# Nanobody side chains at the surface of a Methanosphaera conjugal transfer protein

The target was a conjugal transfer protein from an unclassified Methanosphaera, or possibly one domain of it.

Target sequence: MNSDIINTLFSNIDKIHTTQMGIGRIKRNLKLDLDDGDVVDYCIKRISEYDEVVLKGKNYYIHVDDMIFTVNKNSFTIITAHLK

Starting nanobody, numbered sequentially rather than by an antibody scheme: QVQLVESGGGVVQAGGSLRLSCAASGSTSNILIYAWYRQAPGNVRRLVAAINAESGKTNYEDSVRGRFTISRDNAENTVSLQMNSLKPEDTAIYYCNVLWLNRALHRGKYSWGQGTQVTVSS

Computed backbone of the complex, before any changes:
């Protein structure tokens, strides 16, 4: 695990957010039944529980249990999340 | 807001042990992660160890794995770092840190302690 990648991601955790379209995508993909604000809070909390973080191309891929969160490395936007 | 007060730093011989402690106060119910970072002279501040406030899952920098143990007392809102088998390269300022969730903004926020010096002499 590359500690520089982890340090960079978490130094910017206060920038982690998503868009309205991202909220919809994440709710669908993770099968969440939450209000929009609760989805964002859920994502930040799950990212904080990471098992592994991989930087590849433009994105961080944050593995948490059976989920992968995709976060843009420049804007720190949560683009999507998937079940493995 | 979350306030942090660190203690336990000092000077120790290589091979020795120290225990750092950090007390959190304020809006502590929204804390997601308690962590210790360290900064050696001329280097950036780097994560040493973290513990998730809810799950208790821990993460360690590779160089300290097996030597350092992060632990937390939920009742007292304190986090500790037990540092064993200390080496000169562990010399740094150690910072207590929390990630907390601002639910009004839907954003993670940081609070930092003042830092405590750990010096490991050979």
């Amino acid at each position: 695990m590359n500690s520089d990648i982890i340090n960079t991601l978490f130094s910017n955790i206060d920038k982690i957010h998503t868009t309205q379209m991202g909220i919809g995508r994440i709710k669908r993909n993770l099968k969440l039944d939450l209000d929009d604000g609760d989805v964002v809070d859920y994502c930040i909390k799950r990212i904080s529980e990471y098992d592994e973080v991989v930087l590849k191309g433009k994105n961080y891929y944050i593995h948490v249990d059976d989920m992968i969160f995709t976060v843009n490395k420049n804007s720190f936007t949560i683009i999507t999340a998937h079940l493995k | 807001q979350v306030q942090l007060v660190e203690s336990g730093g000092g000077v120790v011989q290589a091979g020795g042990s120290l225990r750092l402690s950090c007390a959190a106060s304020g809006s502590t119910s929204n804390i997601l992660i308690y962590a210790w970072y360290r900064q050696a002279p001329g280097n950036v501040r780097r994560l040493v160890a973290a513990i998730n406030a809810e799950s208790g899952k821990t993460n360690y920098e590779d160089s300290v794995r097996g030597r350092f143990t992060i632990s937390r007392d939920n009742a007292e809102n304190t986090v500790s770092l037990q540092m064993n088998s200390l080496k000169p390269e562990d010399t740094a300022i150690y910072y207590c840190n929390v990630l907390w969730l601002n639910r009004a903004l839907h954003r993670g926020k940081y609070s930092w302690g003042q830092g405590t010096q750990v010096t490991v002499s050979s």

All structures, and the direction of every change in binding, were computed predictions that no measurement confirmed.

## CDR3 around target Asp41

The first variant, p.His106Pro in the binder's CDR3, ranked worse than the starting design. The histidine had rested against target Gly37 and Val40, with hydrogen bonds to the Gly37 backbone and to Asp41. Proline only grazed Val40, and binder Arg107 and Tyr110 also lost some packing. Proline cannot donate a hydrogen bond and restricts the backbone, and either property could have contributed.

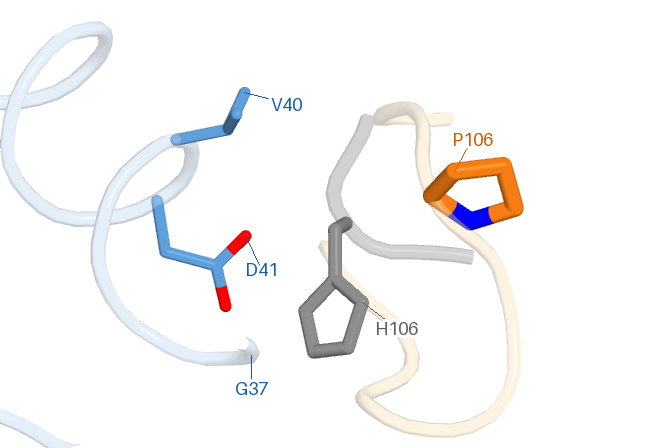
The p.His106Pro replacement, with the old side chain in gray, the new one in orange, and target Gly37, Val40 and Asp41 in blue. Throughout, dashed lines are the polar contacts of just the one model drawn; the description keeps to bonds found in a majority of the models.

At the same position, p.His106Ser also ranked worse. Serine stayed in contact with target Val40 but engaged neither Gly37 nor Asp41. Its hydroxyl can form hydrogen bonds, but the side chain was probably too short to span the site as the imidazole ring had.

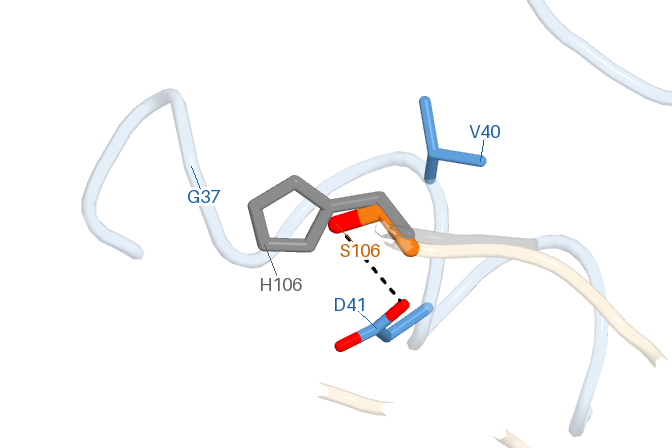
Binder p.His106Ser beside target Gly37, Val40 and Asp41.

Earlier in CDR3, p.Leu101Val ranked far worse. Leucine had lain across target Asp41 and Ile44, whereas valine, a carbon shorter and branched closer to the backbone, reached only Asp41. Binder His106 also lost its hydrogen bond to target Gly37. New contacts from binder Leu32, Tyr37 and Asn52 did not compensate, which suggested that nonpolar reach from position 101 to target Ile44 helped seat the loop.

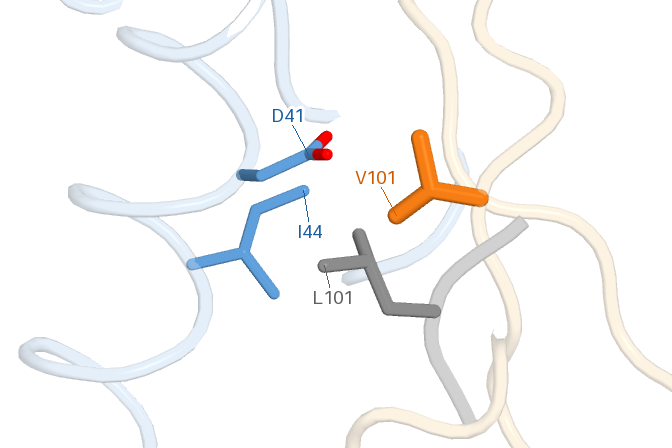
Target Asp41 and Ile44 next to binder p.Leu101Val.

With p.His106Lys, the design ranked far worse than the running best. Lysine preserved the hydrogen bond to the target's Gly37 backbone and formed a salt bridge with Asp41, but gave up the ring's close fit against Gly37 and Val40. A complementary charge was apparently no substitute for shape, although the contacts did not explain why lysine fared even worse than serine or proline.

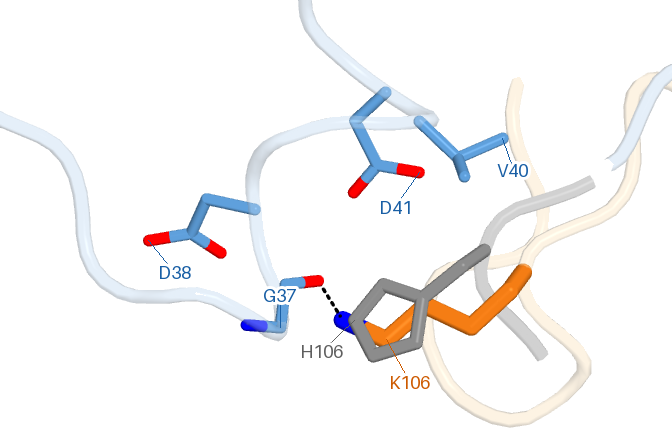
Binder p.His106Lys with target Gly37, Asp38, Val40 and Asp41.

## CDR1 and the CDR3 arginines

In CDR1, p.Leu32Gln ranked worse. Leucine had leaned against target Lys45, which glutamine hardly reached. Binder Ile33 picked up contact with target Phe10, while binder Tyr110 lost its contact with target Ile13. Lysine has a long hydrocarbon stem beneath its charge, and that surface plausibly suited a nonpolar neighbor more than an amide.

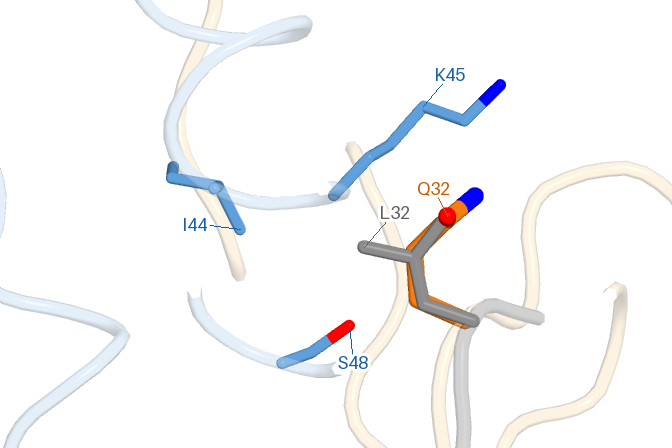
Binder p.Leu32Gln near target Ile44, Lys45 and Ser48.

The CDR3 replacement p.Arg103Lys ranked about the same and was not kept. Arginine's salt bridge to target Asp41 gave way to a glancing contact from lysine. That bridge therefore seemed to contribute little, as often happens when water competes for charged groups.

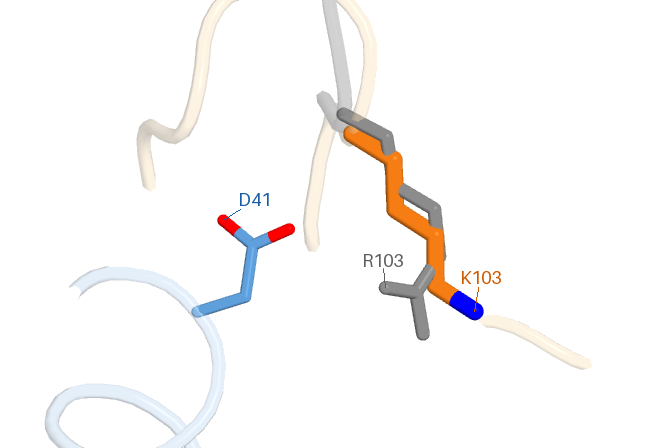
Binder p.Arg103Lys opposite target Asp41.

The variant p.Arg107Asn ranked worse. Arginine had lain against target His17, while asparagine only brushed Asp14, Ile16, Asp41 and Ile44. Next door, binder His106 lost its packing against target Gly37, so the short polar side chain may have done its harm indirectly, by unsettling the loop.

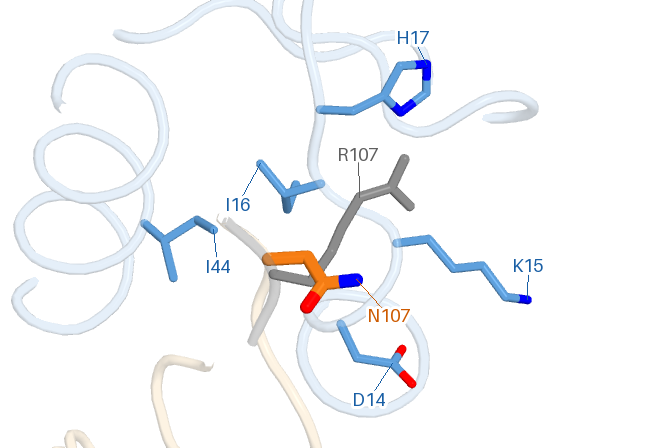
Binder p.Arg107Asn with target Asp14 through His17 and Ile44.

Back in CDR1, p.Ile33Asp ranked far worse. Isoleucine had sat against target Ser48, but with aspartate the complex could not be modelled reliably, leaving no new contacts to interpret. One possible cause was the cost of stripping water from a carboxylate at a site suited to hydrocarbon.

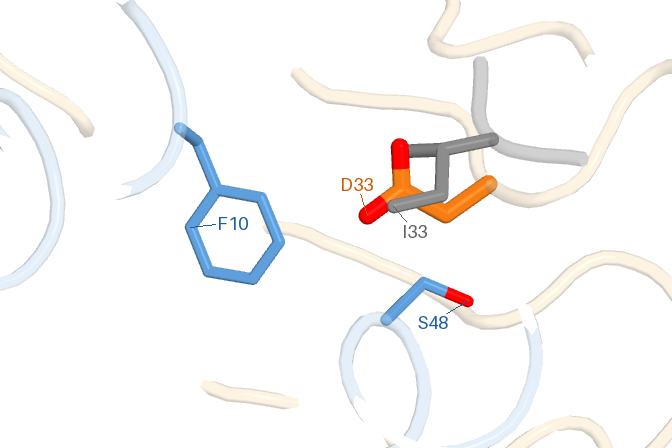
Binder p.Ile33Asp with target Phe10 and Ser48.

One residue earlier, p.Leu32Val left the ranking essentially unchanged. Valine maintained leucine's contact with target Lys45. Gains and losses elsewhere seemed to cancel: binder Ile33 met target Phe10, for example, while binder Glu54 lost its salt bridge to target Lys45. Set beside glutamine, this suggested that nonpolar character mattered more than length at position 32.

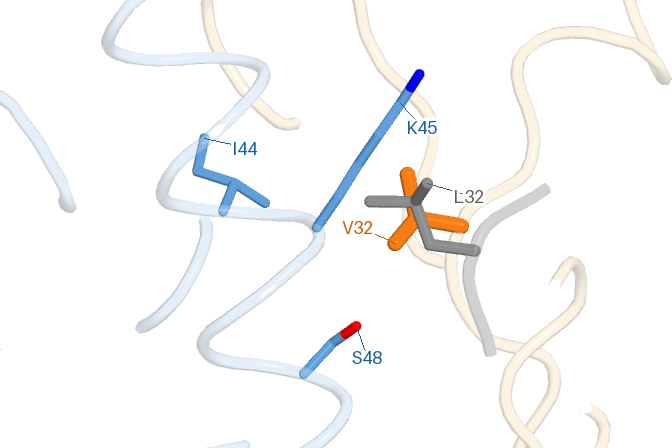
Target Ile44, Lys45 and Ser48 around binder p.Leu32Val.

In CDR3, p.Arg107Lys ranked level with the running best. Lysine gave up arginine's contact with target His17 and merely skimmed Asp14 and Ile44. The His17 contact thus looked dispensable, and its loss was unlikely to explain the asparagine result.

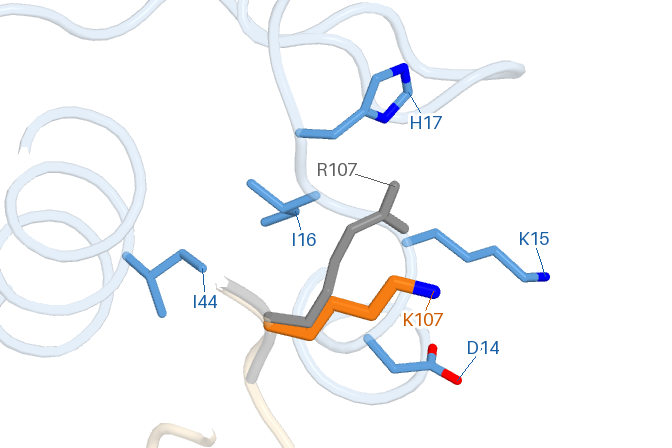
Binder p.Arg107Lys near target Asp14 through His17 and Ile44.

The replacement p.Arg107Met likewise ranked about the same, so the starting design remained the running best. Methionine traded target His17 for the same faint contacts as lysine while carrying no charge. Position 107 apparently did not need a cation, since what the tolerated residues shared was a long, flexible side chain.

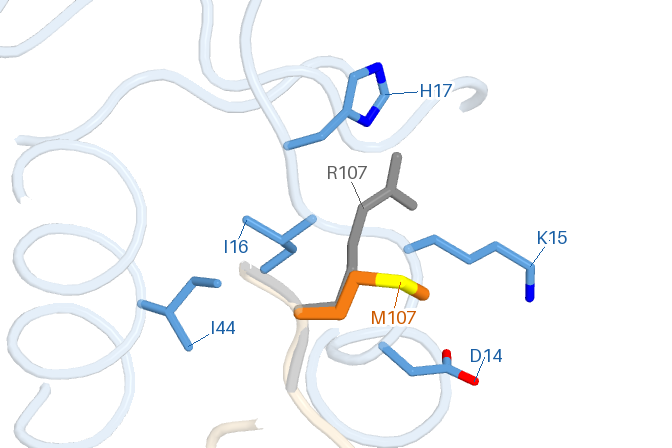
Binder p.Arg107Met alongside target Asp14 through His17 and Ile44.

## CDR3 across the target helices

The variant p.Leu99Phe ranked better and became the running best. Leucine had contacted only target Ile13, whereas phenylalanine kept Ile13 and extended to Asp14 and Ile44. The larger ring probably covered the nonpolar surface between these helical segments more fully. Binder Arg107 let go of target His17, and binder Lys57 gained a hydrogen bond to the target's Tyr50 backbone, though that bond had also appeared in variants that ranked worse.

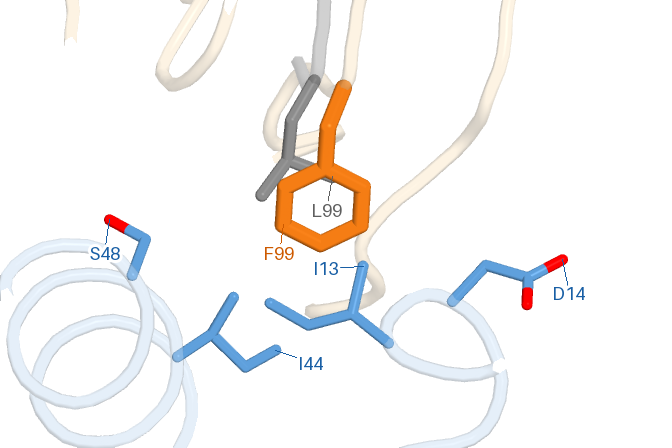
Binder p.Leu99Phe among target Ile13, Asp14, Ile44 and Ser48.

Added to the Phe99 design, p.Leu101Asn ranked worse. Asparagine formed a hydrogen bond to target Asp41 in place of leucine's packing against Asp41 and Ile44. New hydrogen bonds from binder Asn52 to target Lys45 and Ser48 did not rescue it. As with valine, position 101 had lost Ile44, strengthening the inference that this hydrophobic contact mattered.

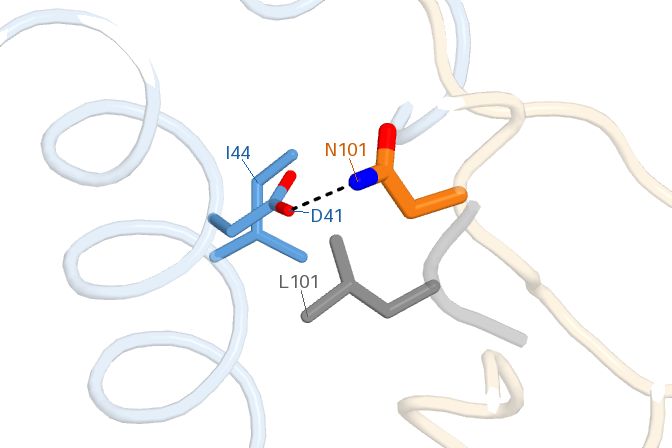
Binder p.Leu101Asn beside target Asp41 and Ile44.

Tried again with Phe99 present, p.His106Ser ranked worse than the running best. Histidine had engaged target Gly37, Val40 and Asp41, but serine now held no persistent contact, and binder Leu101 slipped away from target Ile44. The added packing at position 99 had evidently not made the histidine redundant.

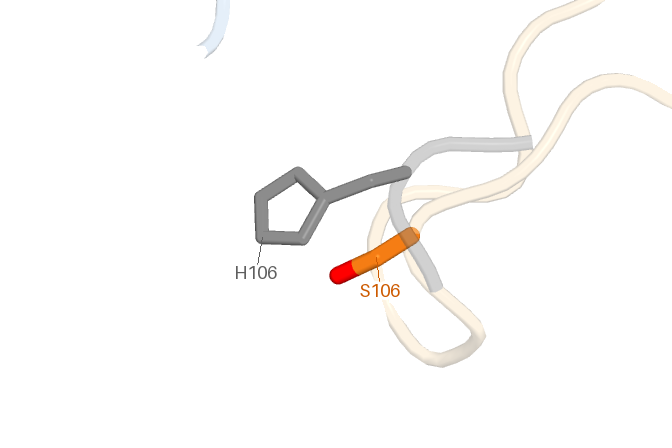
Binder p.His106Ser, with the old binder overlaid on the new pose and no target residue near enough to draw.

Further along CDR3, p.Tyr110Asn ranked about the same, and tyrosine was retained. It had hydrogen-bonded to the backbone of target Phe10 and Ile13 and lain against Ser11, Ile13 and Asp14. Asparagine kept only the Asp14 contact. The contacts did not explain why so much could be lost at so little predicted cost.

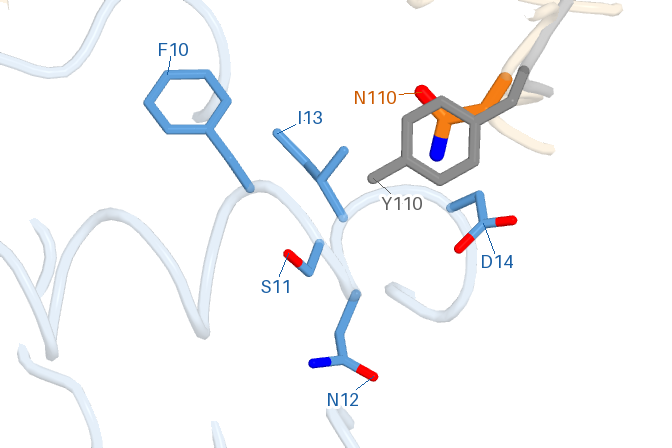
Binder p.Tyr110Asn along target Phe10 through Asp14.

## CDR2 and CDR1 around target Ser48

In CDR2, p.Asn52Arg ranked better and was carried forward with Phe99. Asparagine had hydrogen-bonded to the backbone of target Ser48. Arginine instead stretched along Glu49 and Tyr50 and bonded to the Tyr50 backbone. Nearby, binder Glu54 switched its salt bridge from target Lys45 to target Arg46 and gained a backbone hydrogen bond with target Glu49, while binder Leu32 reached target Ile44. The new arginine made no salt bridge itself, so its reach and the rearrangement around it were likelier explanations than direct charge pairing.

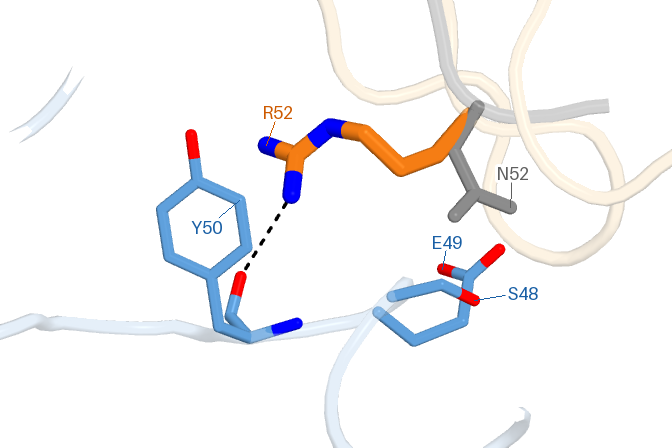
Binder p.Asn52Arg with target Ser48, Glu49 and Tyr50.

On that background, the CDR1 replacement p.Ile33Phe ranked better and was kept. Isoleucine had by then been touching target Phe10 and Ser48, whereas phenylalanine settled against Phe10 and Ile13. The framework gained contacts too: binder Tyr37 hydrogen-bonded to the target's Phe10 backbone and to Ser11, and binder Arg46 formed a salt bridge with target Asp4. An aromatic ring probably suited this hydrophobic patch, a reading consistent with the poor result for aspartate.

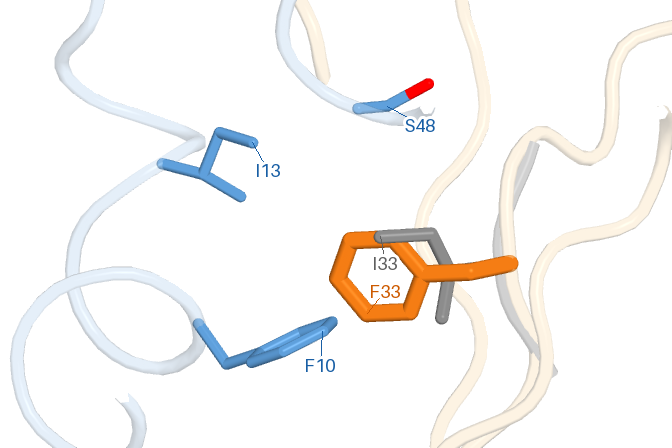
Binder p.Ile33Phe near target Phe10, Ile13 and Ser48.

## The interface as a whole

The best design overall was p.Ile33Phe/p.Asn52Arg/p.Leu99Phe. It ranked far better than the starting nanobody, and its interface was predicted with confidence.

Final sequence: QVQLVESGGGVVQAGGSLRLSCAASGSTSNILFYAWYRQAPGNVRRLVAAIRAESGKTNYEDSVRGRFTISRDNAENTVSLQMNSLKPEDTAIYYCNVFWLNRALHRGKYSWGQGTQVTVSS

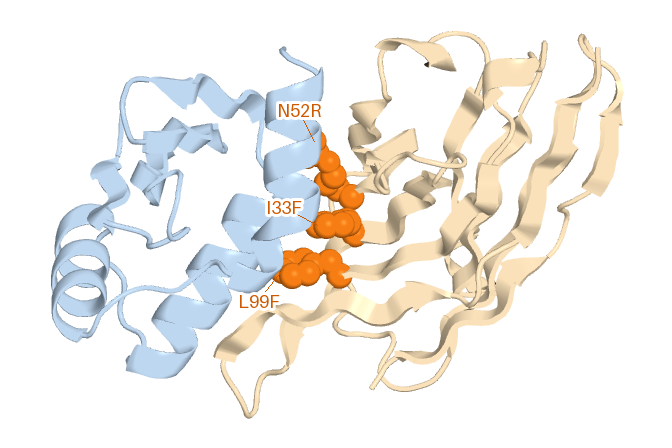
The final complex, with the target in pale blue, the binder in pale orange, and the replaced side chains Phe33, Arg52 and Phe99 as orange spheres.

The predictions favored a binder that covered target Phe10, Ile13 and Ile44 with large nonpolar side chains: phenylalanine at binder positions 33 and 99, and leucine at 101. Around that core, they favored polar residues that combined packing with hydrogen bonding, namely binder His106 against target Gly37, Val40 and Asp41, and binder Arg52 along target Glu49 and Tyr50. Framework contacts with the target's N-terminal residues completed the modelled interface but were never tested by replacement.

There was more latitude elsewhere in the binder, where position 32 accepted valine, 103 lysine, 107 lysine or methionine, and 110 asparagine. The predictions disfavored aspartate at 33, glutamine at 32, asparagine at 107, a shorter or polar residue at 101, and every replacement tried for His106. At 101 and 106, they favored keeping a close fit over exchanging it for a new hydrogen bond or salt bridge.